# Nanobody design against a bacterial BolA family transcriptional regulator

Target, a BolA family transcriptional regulator (possibly a single domain of it): MNNYLNEIKKKISNKFDTEEVTIIDNSHKHQNHKTFKNNSYHLELRIKSDYLNGLPRIDAQKEIYKLLQEDLKSKIHALKITII

Starting nanobody (VHH, 123 residues): QVKLEESGGGSVQAGGSLRLSCAASGHISDDYLMGWFRQVPGKEREGVARIISDDGNTWYADSVRDRFTISQDNAKNTVYLQMNSLKLEDTAIYYCTLLGLWITAEGVPEEVWGQGTQVTVSS

Predicted complex (target, then binder):
Amino acid sequence: MNNYLNEIKKKISNKFDTEEVTIIDNSHKHQNHKTFKNNSYHLELRIKSDYLNGLPRIDAQKEIYKLLQEDLKSKIHALKITII
Amino acid sequence: QVKLEESGGGSVQAGGSLRLSCAASGHISDDYLMGWFRQVPGKEREGVARIISDDGNTWYADSVRDRFTISQDNAKNTVYLQMNSLKLEDTAIYYCTLLGLWITAEGVPEEVWGQGTQVTVSS
Repeated sequence: MNNYLNEIKKKISNKFDTEEVTIIDNSHKHQNHKTFKNNSYHLELRIKSDYLNGLPRIDAQKEIYKLLQEDLKSKIHALKITII
Repeated sequence: QVKLEESGGGSVQAGGSLRLSCAASGHISDDYLMGWFRQVPGKEREGVARIISDDGNTWYADSVRDRFTISQDNAKNTVYLQMNSLKLEDTAIYYCTLLGLWITAEGVPEEVWGQGTQVTVSS
């Protein structure tokens, strides 16, 4: 896992107080078709969190959006979220 | 615009069964969550069951676990709720919901709700 993805993992772990965060990087599947920028990420996050599971799903997605808002404007193109 | 069409509600005696269906149409993302909430008049809506389209992961409220089964037909963008061993307390309006799982810089997808279907369980 590269340094940027480790930073994303740490952001999530710290915000939601969980060590069970998995990042699946699907960027290589899309690099050849859509790349106008190097380092545009297409990520799947798997997050184990009792806190997030206690929220309505849309509210959980909004909290993750707020945390990663600047990353979504820069390096992350799309983000799929699974809360376990 | 995504549209949800619910069917299968109605009246049944306690101990009986009903099967709800919900078909999604329109511009549906590849990965979504579909499920049901229910509402008894004068009370808050409660989640009943949901299924994630790509891996089939399910969740059930404790009050319906082992009695209700959610399943999907992804070719039709349709989910089913098999409701067995129905009780008087299962009487409610059942709402189908859909939520896309992908977020981008444009924000999170909006949750889509059906019109609701009445389920009435009598003794």

The site combined a helical surface of the target, including R57, I58, Q61, K62, Y65 and L72, with a strand running through A78, L79, K80 and I81. In the starting model, the binder's CDR3 spanned both, and binder L101 and I103 made backbone hydrogen bonds with the strand. Binder D31 in CDR1 and D54 in CDR2 formed salt bridges with target K80, while binder L33 lay against target R57.

All structures and binding outcomes here were computed, and none came from an experiment. Residues are numbered sequentially along each chain, without an antibody numbering scheme. At each step, a script made substitutions in the parent sequence, meaning the best design up to that point, and the variant was compared with that parent.

## 1. N57I

N57I, in the binder's CDR2, raised predicted affinity. The asparagine had made no consistent contact with the target, and the isoleucine only grazed target R46. More changed around it: binder D55 gained a salt bridge with R46, binder L99 reached target Q61, and binder I103 reached target L72. The benefit may therefore have come from a better seating of the loops more than from the new side chain's own contact. This variant became the parent sequence.

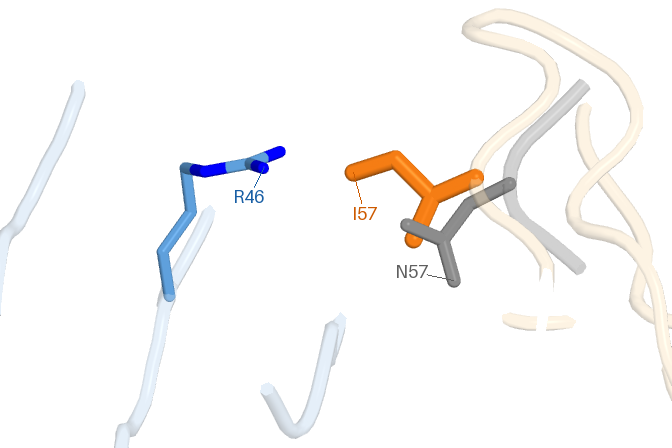
N57I beside target R46, with the old side chain in gray, the new one in orange and target residues in blue. These views use one predicted model apiece and draw its polar contacts as dashes; the text counts only contacts that most of the models share.

## 2. I103L

With I103L in CDR3, predicted affinity was essentially unchanged. The isoleucine had nestled among target Y65, L72, L79 and I81, where the helical surface met the strand. Leucine kept Y65, I81 and the backbone hydrogen bond to L79, but traded packing on L72 and L79 for packing on Q61. This largely hydrophobic patch apparently accepted either of two aliphatic side chains of equal size. The parent kept I103.

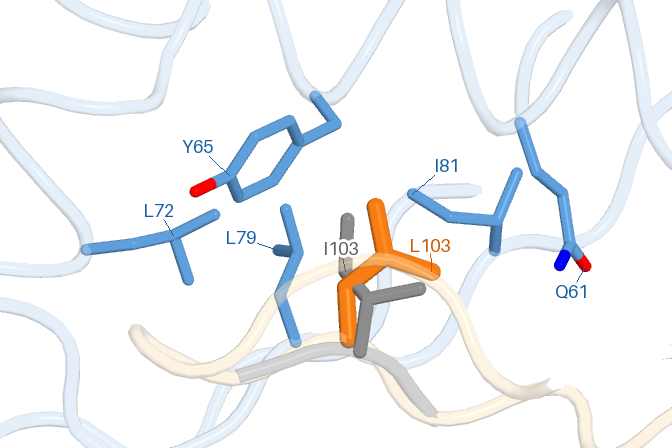
I103L among target Q61, Y65, L72, L79 and I81.

## 3. L99S

L99S, also in CDR3, was level with the parent by the score. Leucine had rested on target R57, I58 and Q61. The smaller serine still touched R57, lost I58 and made a hydrogen bond to Q61.

Elsewhere, binder F37 met target P56, and binder R50 and W59 engaged target N53. Binder R50 also ceased to sit close to the like charge of target R57. Against these changes, binder D31 stopped packing on target K80, and binder L33 on R57. The gains and losses seem to have cancelled, and L99 was retained.

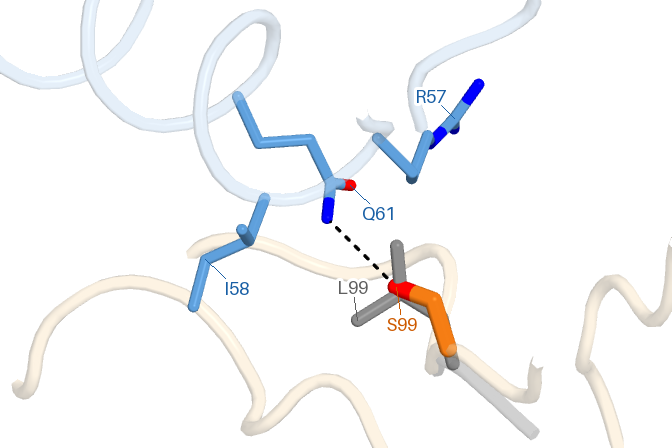
L99S with target R57, I58 and Q61.

## 4. L101E

Predicted affinity fell sharply with L101E. In the parent, this CDR3 leucine lay against target K80 while its backbone hydrogen-bonded to that of target I81. The variant could not be placed reliably on the target, so its contacts were unknown. A glutamate beside a lysine might seem attractive, but K80 already had two acidic partners in binder D31 and D54. The leucine's close fit against the lysine, whose side chain is mostly hydrocarbon, probably mattered more than another charge. The substitution was dropped.

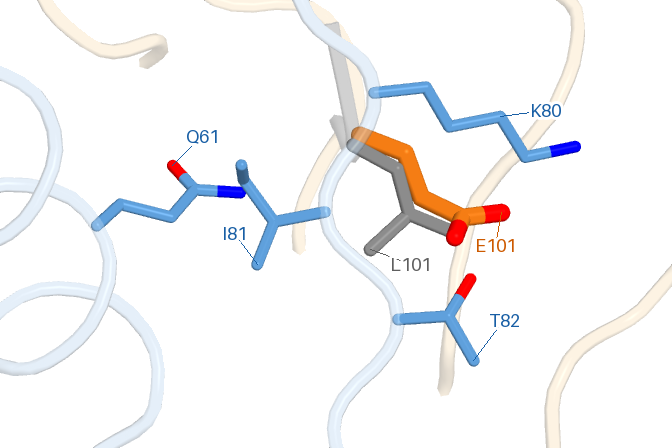
L101E near target Q61, K80, I81 and T82.

## 5. V108E

The CDR3 substitution V108E was far inferior by the score. Valine had sat on the target's helical surface, surrounded by I58, Q61, K62 and Y65, and with glutamate no dependable model of the complex emerged. Although target K62 offered a positive charge, a carboxylate enclosed by these side chains would probably have to shed water with little compensation. A compact nonpolar residue appeared better suited, and V108 stayed.

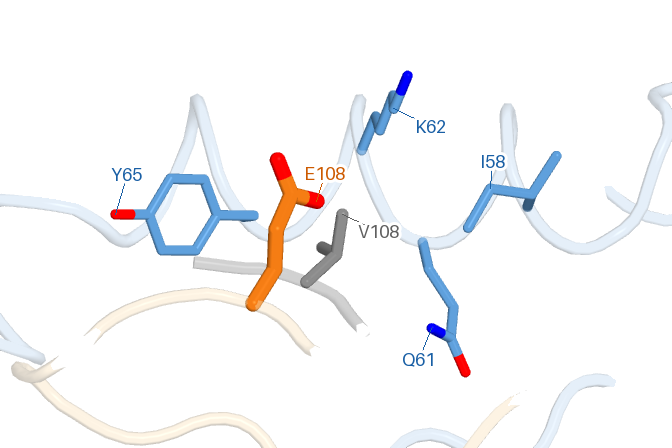
V108E facing target I58, Q61, K62 and Y65.

## 6. L101F

L101F gave a much lower predicted affinity. The binding geometry became uncertain, leaving no evidence that phenylalanine could reproduce the leucine's packing on target K80 or its backbone bond to target I81. Because this replacement was nonpolar, charge alone could not account for the position's sensitivity. A broad, rigid ring may have been hard to accommodate so close to the paired backbones. The parent was unchanged.

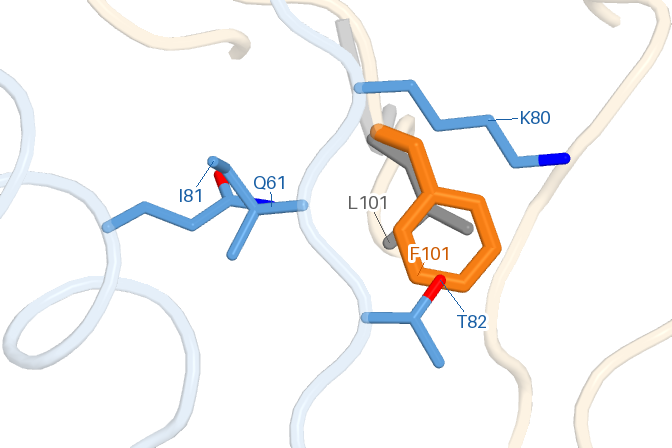
L101F near target Q61, K80, I81 and T82.

## 7. L101I

The variant carrying L101I was also far inferior by the score, with no trustworthy placement on the target. Isoleucine matches leucine in size and nearly in hydrophobicity, but branches one carbon closer to the backbone. That difference could have disturbed either the packing on target K80 or the backbone pairing with target I81. Taken together, the glutamate, phenylalanine and isoleucine results suggested a need for leucine's particular shape, and L101 was kept.

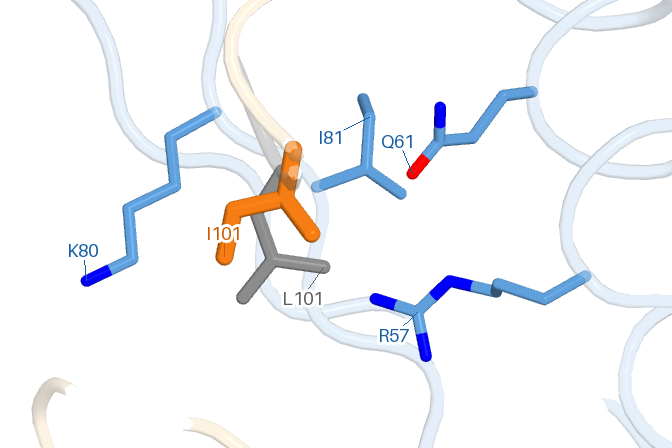
L101I near target R57, Q61, K80 and I81.

## 8. D31N

D31N, in CDR1, lowered predicted affinity steeply. The aspartate had both leaned on target K80 and formed a salt bridge with it. Asparagine has almost the same shape but no charge, and the variant had no well-defined bound position. The likeliest reading was that the salt bridge helped anchor the binder, and that binder D54 could not do this alone. D31 remained in the parent sequence.

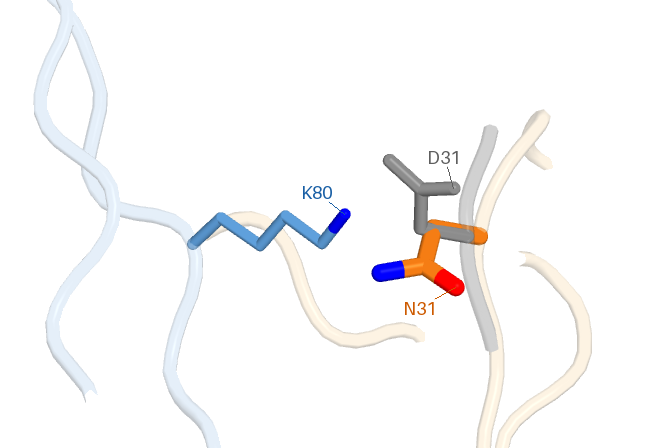
D31N next to target K80.

## 9. A105V

A105V made no appreciable difference to predicted affinity. In the parent, this CDR3 alanine touched target K73 and hydrogen-bonded through its backbone to target Y65. Valine preserved both interactions and added packing on target L72, but binder I103 lost its own contact with L72. The extra bulk seems merely to have passed that contact from one binder residue to another. The substitution was not adopted.

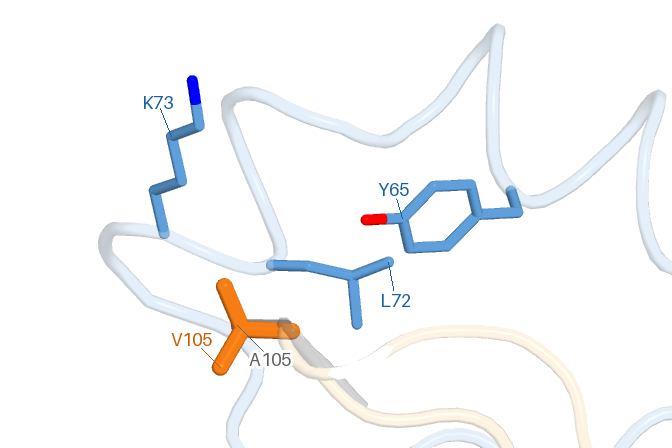
A105V with target Y65, L72 and K73.

## 10. L99Q

With L99Q, predicted affinity was far lower. The leucine had covered target R57, I58 and Q61, whereas the glutamine variant yielded no credible complex to inspect. Polarity alone was not a sufficient explanation, since serine had been tolerated here. Perhaps the short serine left room for the interface to readjust, while the longer glutamine pushed an amide into space suited to hydrocarbon. L99 stayed.

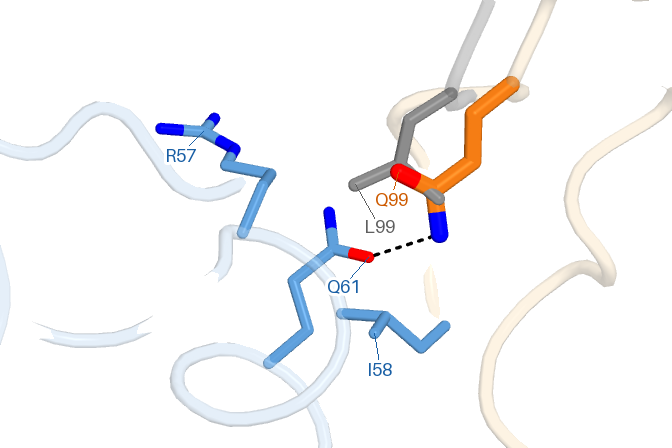
L99Q with target R57, I58 and Q61.

## 11. L99M and I103M

The pair L99M and I103M was inferior to the parent by the score. Binder M99 touched the same target residues as the leucine: R57, I58 and Q61. Binder M103 kept target Y65, L72, L79 and I81, along with the backbone bond to L79, and added Q61. Binder F37 and W59 also gained contacts with target P56 and N53, respectively.

These contacts did not explain the decline. Methionine is more flexible than leucine or isoleucine and may have cost more to fix in place, but neither substitution was tested alone, so neither could be singled out. Both were discarded.

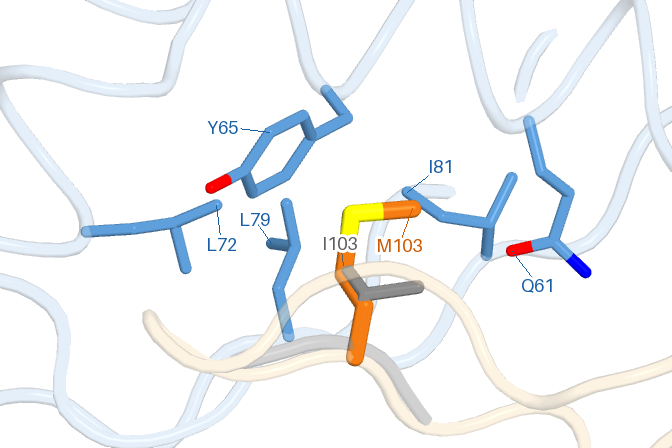
I103M among target Q61, Y65, L72, L79 and I81.

## 12. E111W

Predicted affinity fell with E111W in CDR3. The glutamate had only brushed target I58, and the much larger tryptophan did no more. Binder I103 gained packing on target Q61, but binder L33 and L99 both lost their packing on target R57. Binder R50 also moved away from that arginine's like charge.

The ring thus brought no substantial contact of its own and seemed to loosen the hold on R57. Removing an acid near a surface rich in arginine and lysine may also have contributed. The parent kept E111.

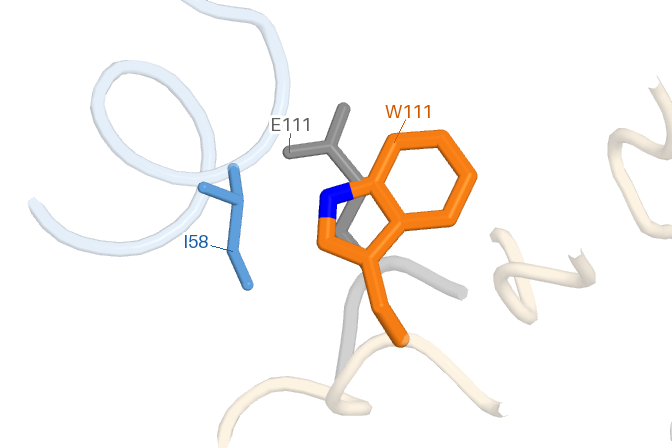
E111W beside target I58.

## 13. D31Y and E111D

Together, D31Y and E111D were far inferior by the score, and the binder's position on the target was unresolved. Tyrosine removed the charge behind binder D31's salt bridge with target K80. Aspartate kept the charge at binder position 111, near target I58, but shortened its reach. The D31N result made the loss of the salt bridge a plausible cause, although the effects of these two substitutions could not be separated. Neither was carried forward.

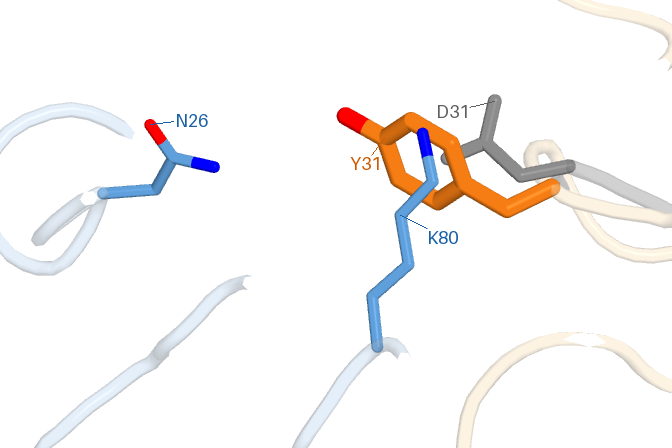
D31Y overlaid on the parent's pose, with target N26 and K80.

## 14. E111L

E111L caused a large fall in predicted affinity. A leucine might have been expected to improve on the glutamate's slight contact with target I58, yet the variant produced no convincing bound arrangement. So light a contact did not account for so large an effect. Since tryptophan had also been unfavorable, the glutamate may have served through longer-range attraction to the basic site or by supporting the shape of CDR3. It was retained.

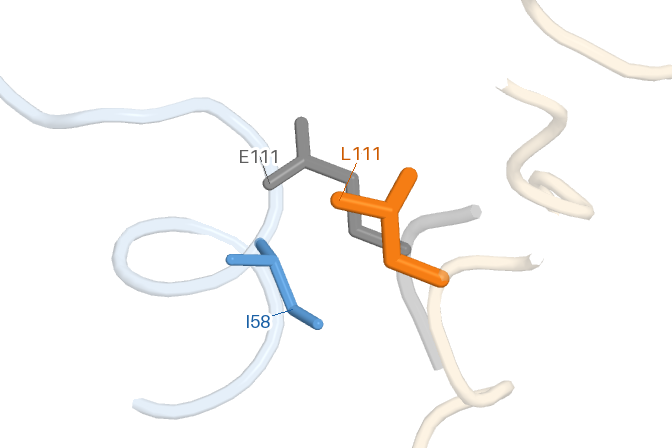
E111L beside target I58.

## 15. G100L and T104N

With G100L and T104N, both in CDR3, predicted affinity rose markedly. Binder L100 made the same backbone hydrogen bond to target Q61 as the glycine had, with no new side-chain packing. At binder position 104, threonine had packed on target A78, whereas asparagine left A78 and lightly touched target Y65, L72 and H77.

Those faint contacts did not explain a gain of this size, and this comparison alone could not divide the credit between the substitutions. The double variant became the parent sequence.

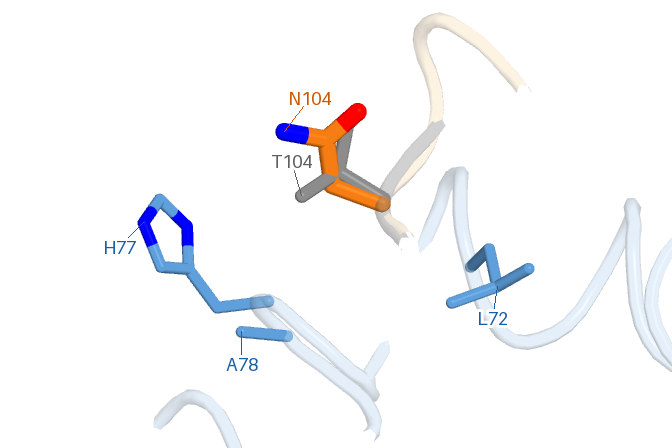
T104N near target L72, H77 and A78.

## 16. I103W

Against the new parent, I103W had a far lower predicted affinity. Isoleucine had filled the space among target Y65, L72, L79 and I81 while its backbone bonded to L79. No reliable complex was obtained with tryptophan. Given that the equally sized leucine had been tolerated, the indole was probably too bulky to fit without forcing the binder's backbone away from the strand. I103 stayed.

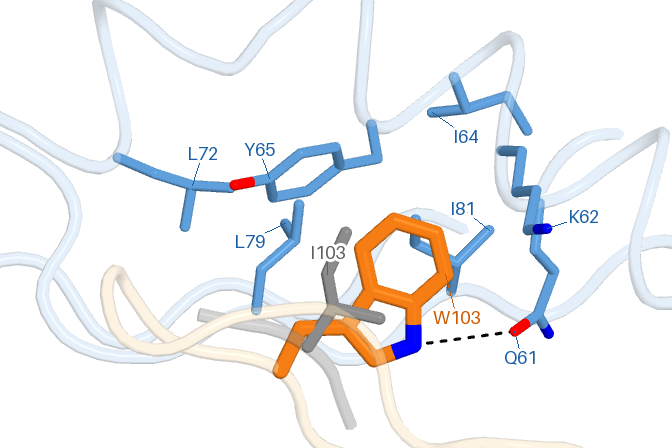
I103W among target Q61, K62, I64, Y65, L72, L79 and I81.

## 17. L100G

L100G, which restored the original glycine, was superior to the parent by the score. The backbone hydrogen bond to target Q61 persisted, and binder V108 regained packing on target I58. The leucine side chain had made no evident target contact, and glycine's flexibility may have let CDR3 settle more comfortably.

This variant became the parent sequence. It differed from the step 1 design only by T104N, which identified that substitution as the source of the gain in step 15. Asparagine readily adopts turn conformations and may have favored the bound shape of the loop, though the contacts did not establish this.

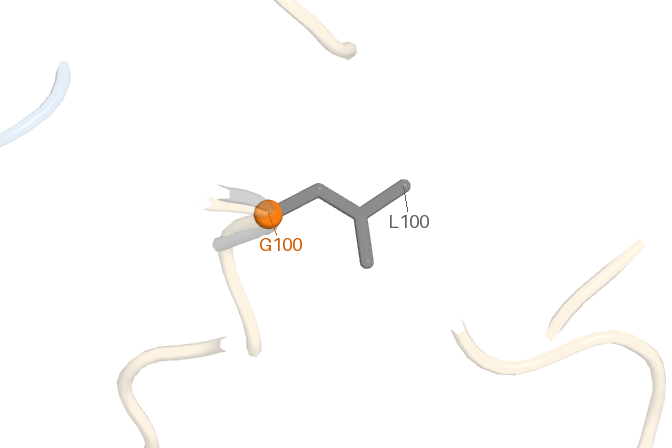
L100G, with no target residue close enough to be drawn.

## The best design

The best design overall came from step 17: QVKLEESGGGSVQAGGSLRLSCAASGHISDDYLMGWFRQVPGKEREGVARIISDDGITWYADSVRDRFTISQDNAKNTVYLQMNSLKLEDTAIYYCTLLGLWINAEGVPEEVWGQGTQVTVSS

It carried N57I and T104N, and its predicted affinity was far higher than that of the starting nanobody. In its confidently modelled interface, binder I57 packed on target I84, binder D55 paired with target R46, and binder R50 hydrogen-bonded to target N53. Binder E111 packed on target I58, while N104 had no notable target contact.

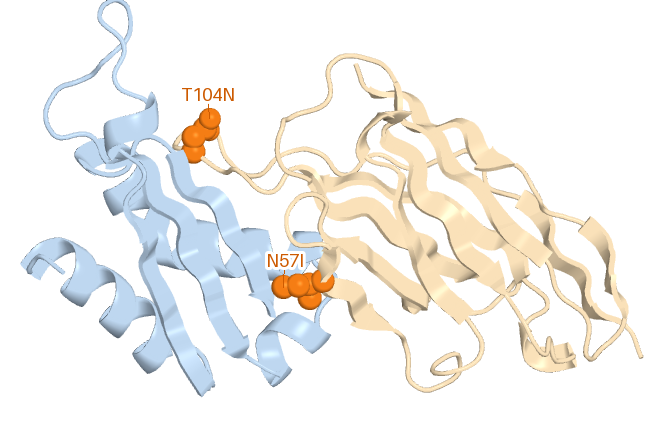
The whole final complex, with the target in pale blue, the binder in pale orange and the side chains that differ from the start as orange spheres.

## What this target wants from a binder

The predictions favored a CDR3 that paired with the target's strand through the backbones of binder positions 101 and 103, with closely fitted nonpolar side chains. Position 101 needed leucine against target K80, as even isoleucine was strongly disfavored. Position 103 accepted isoleucine or leucine beside target Y65 and I81, but not tryptophan. On the helical surface, valine suited binder position 108, and leucine or serine suited position 99. Binder W102 lay along target A78, L79 and K80, but was never varied.

Around this core, the models favored acidic residues: binder D31 on target K80, and binder E111 despite its modest contact. The salt bridges from binder D54 and D55 were present but untested. Isoleucine at binder position 57, glycine at 100 and asparagine at 104 were preferred, possibly for their effects on loop shape, while alanine and valine were equivalent at 105.

The predictions argued against neutralizing binder D31, replacing E111 with a hydrophobic residue, placing glutamate at 101 or 108 merely because a target lysine was nearby, and using glutamine at 99 or methionines at both 99 and 103. Larger side chains and extra contacts were no guarantee of higher predicted affinity.